# Reshaping a nanobody against the C2 domain of phospholipase C epsilon-1

A phenylalanine on a β-strand, surrounded by aliphatic side chains and bordered by arginines, marks this site on the C2 domain of *Caenorhabditis elegans* 1-phosphatidylinositol 4,5-bisphosphate phosphodiesterase epsilon-1. The binder was a 112-residue nanobody. All structures and binding effects described here were computed, not measured.

Target sequence: LLYNKFLPLSKDIAGHSALLLNLTIISGQHVYPNTHYASLYVEIEVIGIHNDCVREKSKVVQRNSVNPIWNHTTQLRIACVDLAFLRIAVCDSGQNGRVVAHRVVPVKCIRPGFRHLPLRTPTNLPI

Starting nanobody: EVQLVESGGGLVQAGGSLRLSCVASGITVEYALLAWYRQPPGNERDWVATILEEAIKYADSVKGRFTVSRDNAKNTLYLQMNSLEPEDTATYYCWDMINRIWGQGTLVTVSS

Predicted starting complex, target first:
Amino acid sequence: LLYNKFLPLSKDIAGHSALLLNLTIISGQHVYPNTHYASLYVEIEVIGIHNDCVREKSKVVQRNSVNPIWNHTTQLRIACVDLAFLRIAVCDSGQNGRVVAHRVVPVKCIRPGFRHLPLRTPTNLPI
Amino acid sequence: EVQLVESGGGLVQAGGSLRLSCVASGITVEYALLAWYRQPPGNERDWVATILEEAIKYADSVKGRFTVSRDNAKNTLYLQMNSLEPEDTATYYCWDMINRIWGQGTLVTVSS
Repeated sequence: LLYNKFLPLSKDIAGHSALLLNLTIISGQHVYPNTHYASLYVEIEVIGIHNDCVREKSKVVQRNSVNPIWNHTTQLRIACVDLAFLRIAVCDSGQNGRVVAHRVVPVKCIRPGFRHLPLRTPTNLPI
Repeated sequence: EVQLVESGGGLVQAGGSLRLSCVASGITVEYALLAWYRQPPGNERDWVATILEEAIKYADSVKGRFTVSRDNAKNTLYLQMNSLEPEDTATYYCWDMINRIWGQGTLVTVSS
């Protein structure tokens, strides 16, 4: 089960349905069953209208797949929040970025403060 | 490999109803980010609806007439279309937004 804590900061919403999201991916917990020493990074993706689509990668945490700490902070400008989704994917650097777990959530449902984000397999089965 | 197969299209009179199905394999529909699109004859594909878990969004042109639902046991996404109008005539597609996979489409024709 993955536990992410992130703190979205205050957003300057310029116009209707727009959002400036400050997102920090702090850490994972037990994200890769039966493996303790994989080198993992997080991929952050916004899915929405063309201008809102973005993909970013965190640093790789070497040889710790039990409780990696990324502390990756990014600022996401989202012009059309109503159609936007946030995908967080944990990727194995040692397997050419193979996704081992992910979660997709509507951007509109993200609340400020520390949040735990349960992840699923790439085929969307429970971990 | 993700595959999506639409069915349920056909000819229906204006005011009628039709239910489209999208059977998925290679993903679990319950937690997938999926959408319905439609392509009217001679036009580009238009967004109809998007579903992720309990979150469902509809295009303004179909709100109140179309309903998206799932049957998780059959790994199937549905589009219930009521109060059909001739402008709803189109080939309807399901779309996996993460894996970027289209189905083959199913034709809906609404006669006056």

Residues are numbered sequentially along each chain, without an antibody numbering scheme. Each round tested a nanobody mutation against the baseline, the best design up to that point.

## Round 1: L33R

L33R, in CDR1, was predicted to be very harmful. The leucine had packed against target I47 and F85, whereas the arginine variant had no reliable docked position. A long, charged side chain probably suited this oily surface poorly.

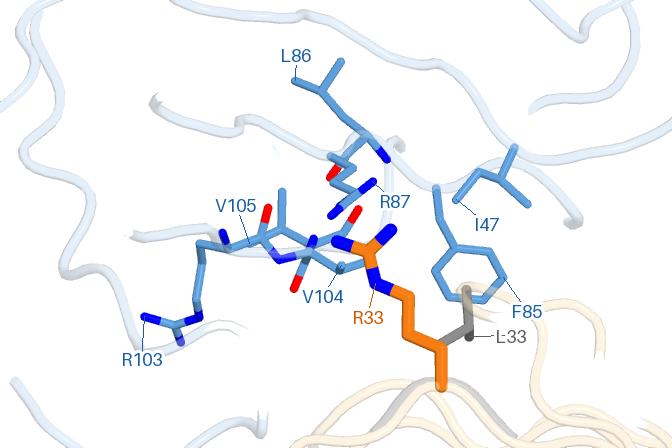
L33R laid onto the earlier design's pose near target I47, F85 and V104, with the old side chain gray, the new one orange and target residues blue. Only one of the repeated predictions is pictured each time, with dashes for its possible hydrogen bonds; some don't hold up in repeat predictions, and the text doesn't count them.

## Round 2: L33Q

The prediction for L33Q was also severely harmful, and the complex could not be modelled with confidence. Glutamine is neutral, so charge alone could not explain the trouble here. Its polar amide was likely a poor substitute for leucine against target I47 and F85.

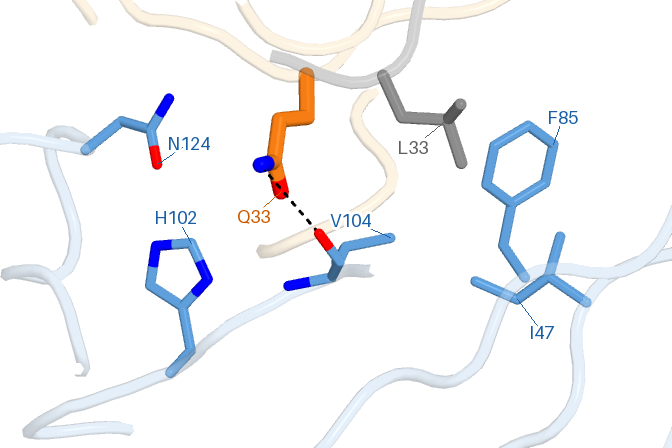
L33Q with target I47, F85 and V104.

## Round 3: I98Y

In CDR3, I98Y was predicted to do great harm. Isoleucine had rested against target R87 and V104, but tyrosine left the binding pose uncertain. The ring may have been too bulky for that space.

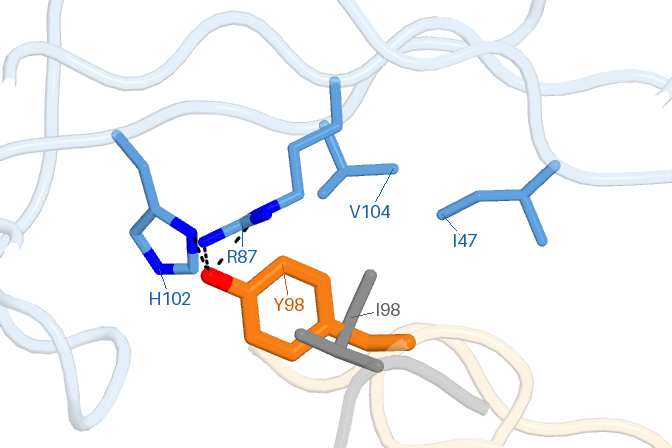
I98Y with target R87, H102 and V104.

## Round 4: L52N

L52N, in CDR2, came out as strongly harmful in the prediction. Leucine had touched target F85, V104, V105 and P106. Asparagine kept F85 and P106 and hydrogen-bonded to the V104 backbone, but lost the packing on V104 and V105. Elsewhere, nanobody L33 reached target V104 and nanobody E54 reached target P106. These gains apparently could not replace leucine's close nonpolar fit.

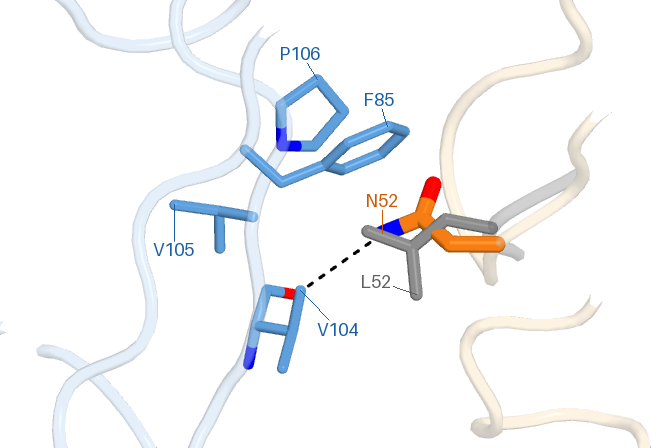
L52N with target F85, V104, V105 and P106.

## Round 5: M97F

M97F, in CDR3, was predicted to be helpful and entered the baseline. Methionine had only grazed target I47, while phenylalanine packed against it, and nanobody L33 gained contact with target V104. The broad, rigid ring plausibly covered this hydrophobic spot better than a flexible chain.

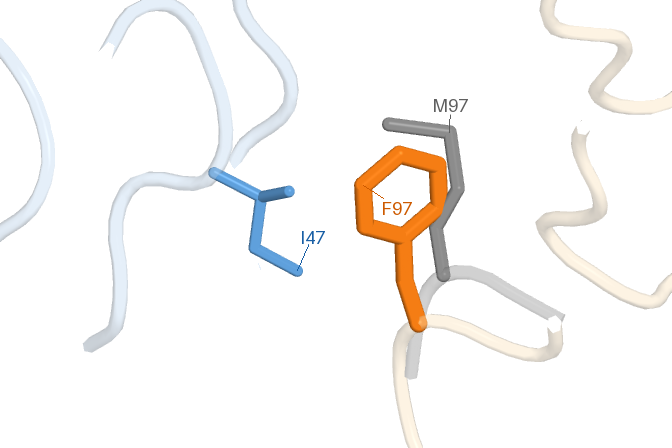
M97F with target I47.

## Round 6: A32Y

A large harmful effect was predicted for A32Y in CDR1. Alanine had scarcely reached target N124. Tyrosine packed on it and hydrogen-bonded to the backbone of target P122, but the main-chain hydrogen bond between nanobody T28 and target T123 disappeared. Accommodating the ring may have shifted the loop and cost more than it gained.

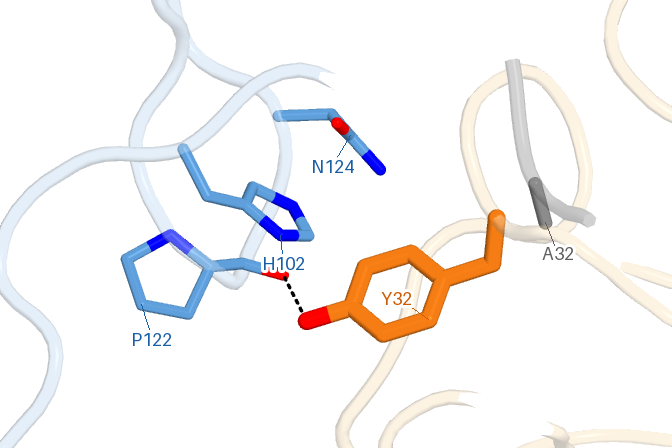
A32Y with target H102, P122 and N124.

## Round 7: I98D

I98D was predicted to be highly harmful. In the baseline, isoleucine lay against target R87, H102 and V104, and with aspartate no dependable pose emerged. An acid might seem a natural partner for R87, but this position apparently depended on a well-fitting nonpolar side chain.

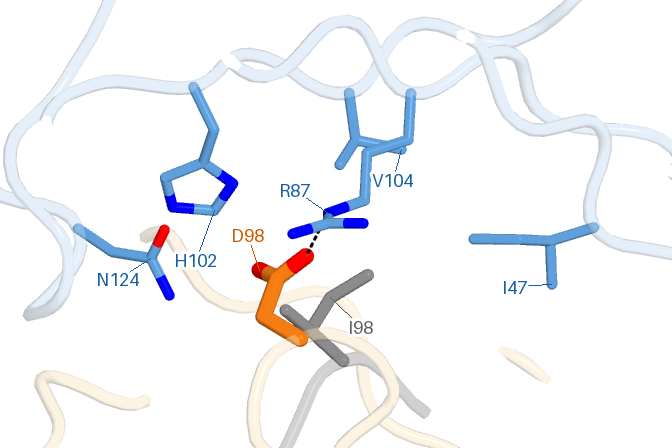
I98D with target R87, H102 and V104.

## Round 8: N99Q

The CDR3 mutation N99Q was computed to be helpful and was kept. Asparagine had made no lasting target contact, whereas glutamine, longer by a methylene, hydrogen-bonded to the backbone of target P122. That extra reach probably explained the gain.

Other contacts shifted too. Nanobody I27 and T28 gained packing on target T123 and N124, respectively. T28 lost a hydrogen bond to the T123 backbone, though their main-chain pairing survived, and nanobody E53 lost its salt bridge with target R120.

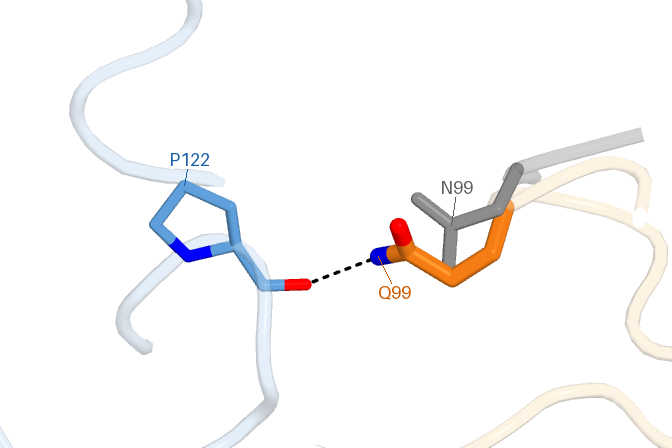
N99Q with target P122.

## Round 9: L33A

Trimming the side chain with L33A was predicted to be very harmful. Leucine now bridged target I47, F85 and V104, and the alanine variant could not be placed reliably. Being nonpolar was evidently not enough, since a methyl group would leave much of that space empty.

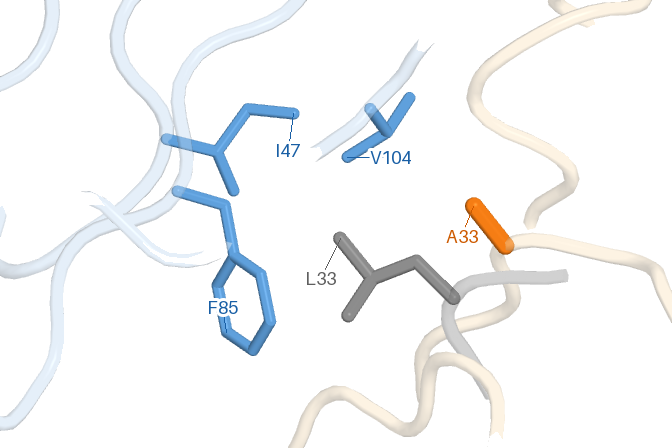
L33A with target I47, F85 and V104.

## Round 10: I98F

For I98F, the predicted effect was severely harmful. Isoleucine's packing on target R87, H102 and V104 gave way to an uncertain pose. Phenylalanine lacks tyrosine's hydroxyl yet also fared badly, suggesting that the ring itself fitted poorly.

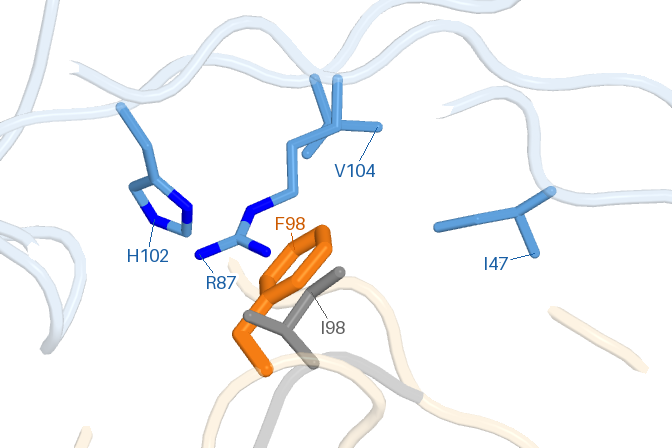
I98F with target R87, H102 and V104.

## Round 11: T28S

T28S, in CDR1, was predicted to be harmful, though less so than the earlier setbacks. Like threonine, serine formed a main-chain hydrogen bond with target T123 and packed on N124, so the contacts did not explain the loss. Threonine's branching may have helped steady the loop.

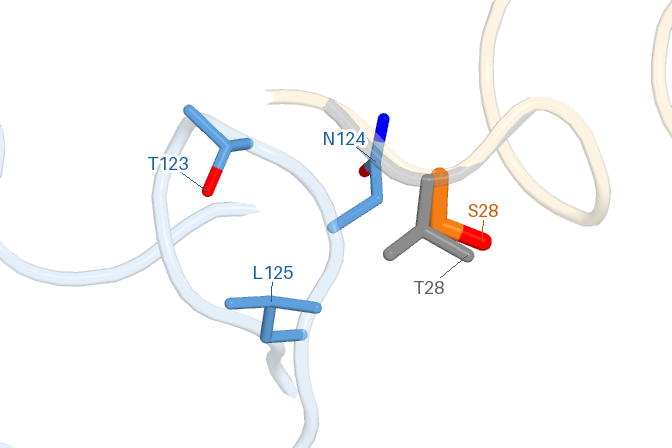
T28S with target T123, N124 and L125.

## Round 12: I27T

Next door, I27T was predicted to be harmless, with no clear gain, and the baseline retained isoleucine. Threonine preserved the packing on target T123 and added hydrogen bonds to its backbone and to N124. Nanobody T28 exchanged packing on target N124 for a hydrogen bond to its backbone. The new bonds may merely have replaced bonds to water.

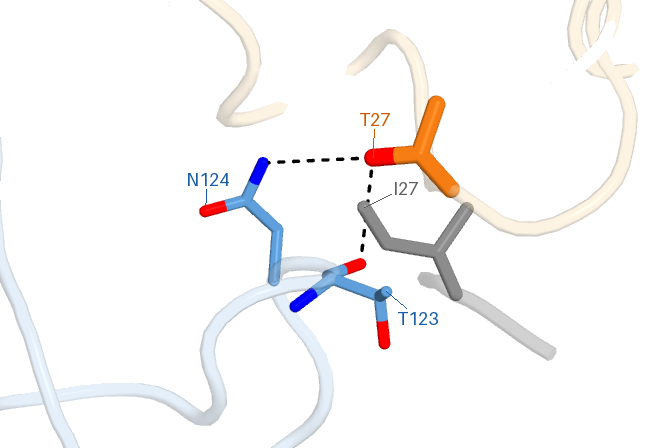
I27T with target T123 and N124.

## Round 13: Y31W

Y31W, also in CDR1, appeared harmless in the prediction but offered no advantage and was not adopted. Tyrosine had packed on target R103, R120 and N124, and tryptophan kept R120 and N124. Flat rings can lie well against arginine and amide groups, which may be why either served.

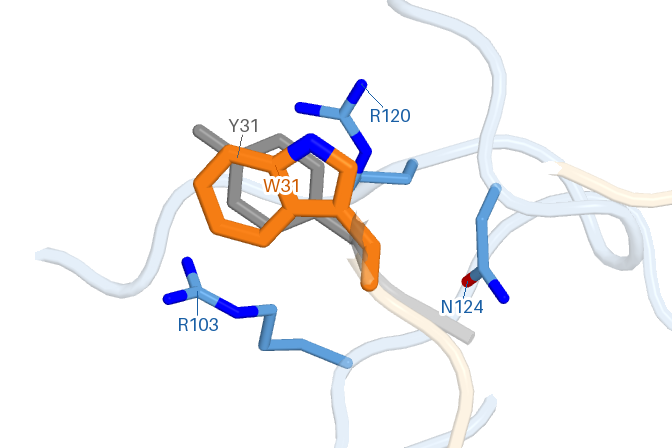
Y31W with target R103, R120 and N124.

## Round 14: L52I

L52I was predicted to be strongly harmful. Isoleucine still touched target F85, V104 and P106 but missed V105, as asparagine had. Leucine and isoleucine have the same atoms and differ in where they branch, so this position seemed to demand a particular shape as well as hydrophobicity.

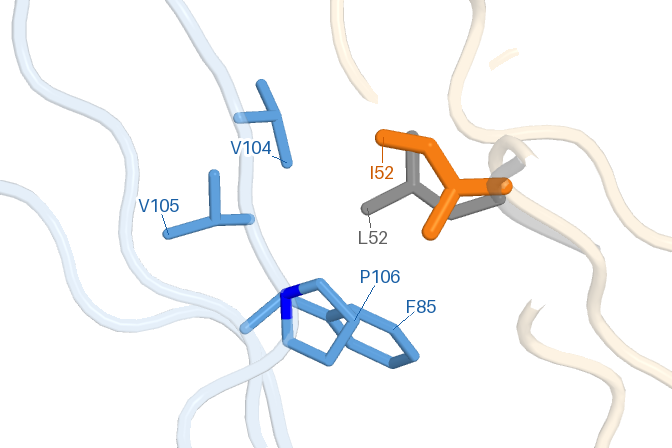
L52I with target F85, V104, V105 and P106.

## Round 15: A55Y

In CDR2, A55Y was predicted to be helpful and joined the baseline. Alanine had touched only target P106. Tyrosine extended the packing to target F85, K108 and C109 and hydrogen-bonded to the D82 backbone. It probably filled unused space beside the hydrophobic patch, with its hydroxyl finding a polar partner.

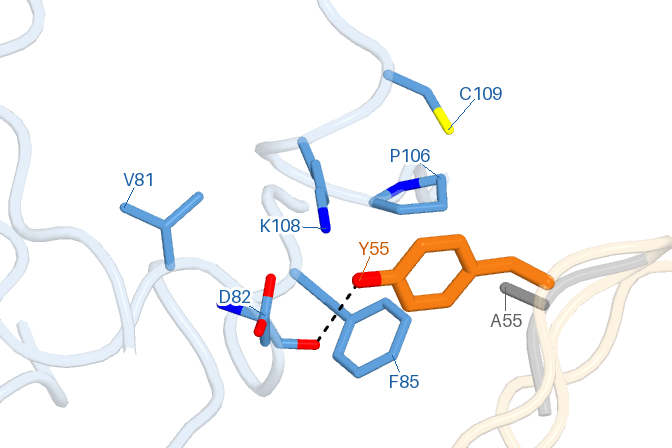
A55Y with target D82, F85, P106, K108 and C109.

## Round 16: L33R

Tested again on the updated baseline, L33R was still predicted to be very harmful. With leucine no longer against target I47, F85 and V104, the pose was again unreliable. Improvements elsewhere apparently could not offset a charge on this nonpolar patch.

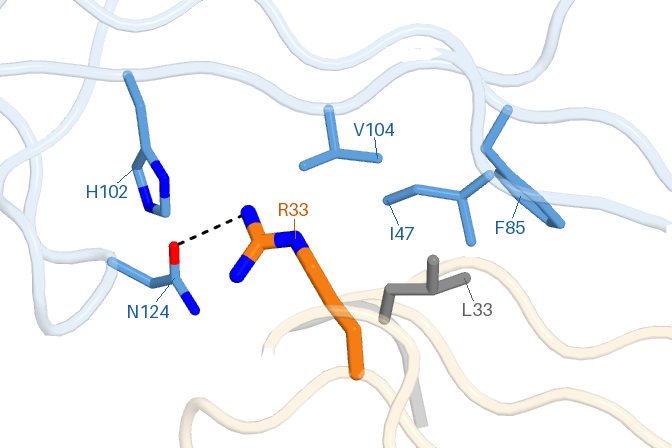
L33R with target I47, F85 and V104.

## Round 17: L33Y

L33Y was predicted to do great harm and yielded no trustworthy complex. Tyrosine was presumably too large or too flat for leucine's place among target I47, F85 and V104. Charged, polar, smaller and aromatic replacements had now all fared badly here.

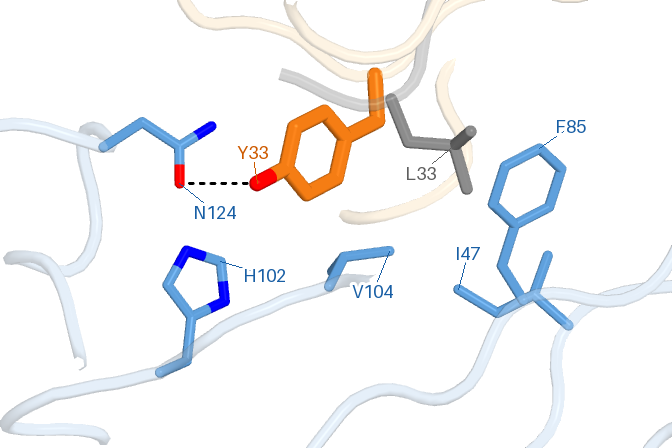
L33Y with target I47, F85 and V104.

## The resulting design

The best design carried A55Y/M97F/N99Q. It was predicted to bind far better than the starting nanobody, and its interface was modelled with confidence.

Final nanobody: EVQLVESGGGLVQAGGSLRLSCVASGITVEYALLAWYRQPPGNERDWVATILEEYIKYADSVKGRFTVSRDNAKNTLYLQMNSLEPEDTATYYCWDFIQRIWGQGTLVTVSS

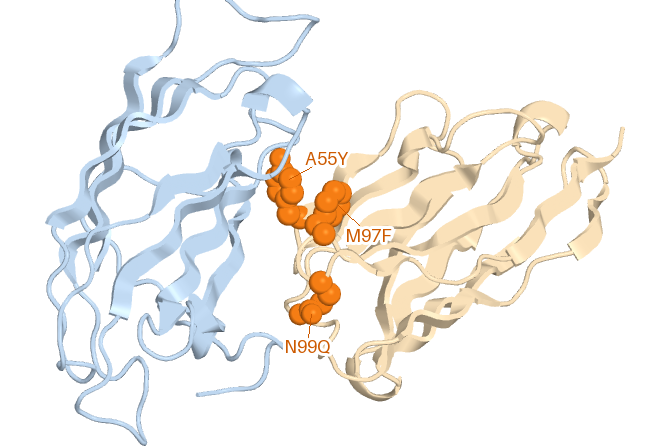
The final complex, with the target pale blue, the nanobody pale orange and the side chains that differ from the start as orange spheres.

## What this target wants from a binder

The predictions favored a closely fitted aliphatic core. Nanobody L33 covered target I47, F85 and V104, L52 covered F85 and V104 through P106, and I98 lay against R87, H102 and V104. Every replacement tried at these positions was predicted to be very harmful, which argued against charges, polar groups or altered shapes there.

Predicted gains came from enlarging side chains that had made little contact. The target favored an aromatic ring at nanobody position 97 against its I47, tyrosine at 55 reaching its F85 and D82 backbone, and glutamine at 99 reaching its P122 backbone.

In CDR1, the predictions preferred threonine at 28, paired through its main chain with target T123, and alanine over tyrosine at 32. They tolerated isoleucine or threonine at 27 and tyrosine or tryptophan at 31. Extra hydrogen bonds alone were no guarantee of better predicted binding, and added bulk was favored only where it left the core packing and that main-chain pairing intact.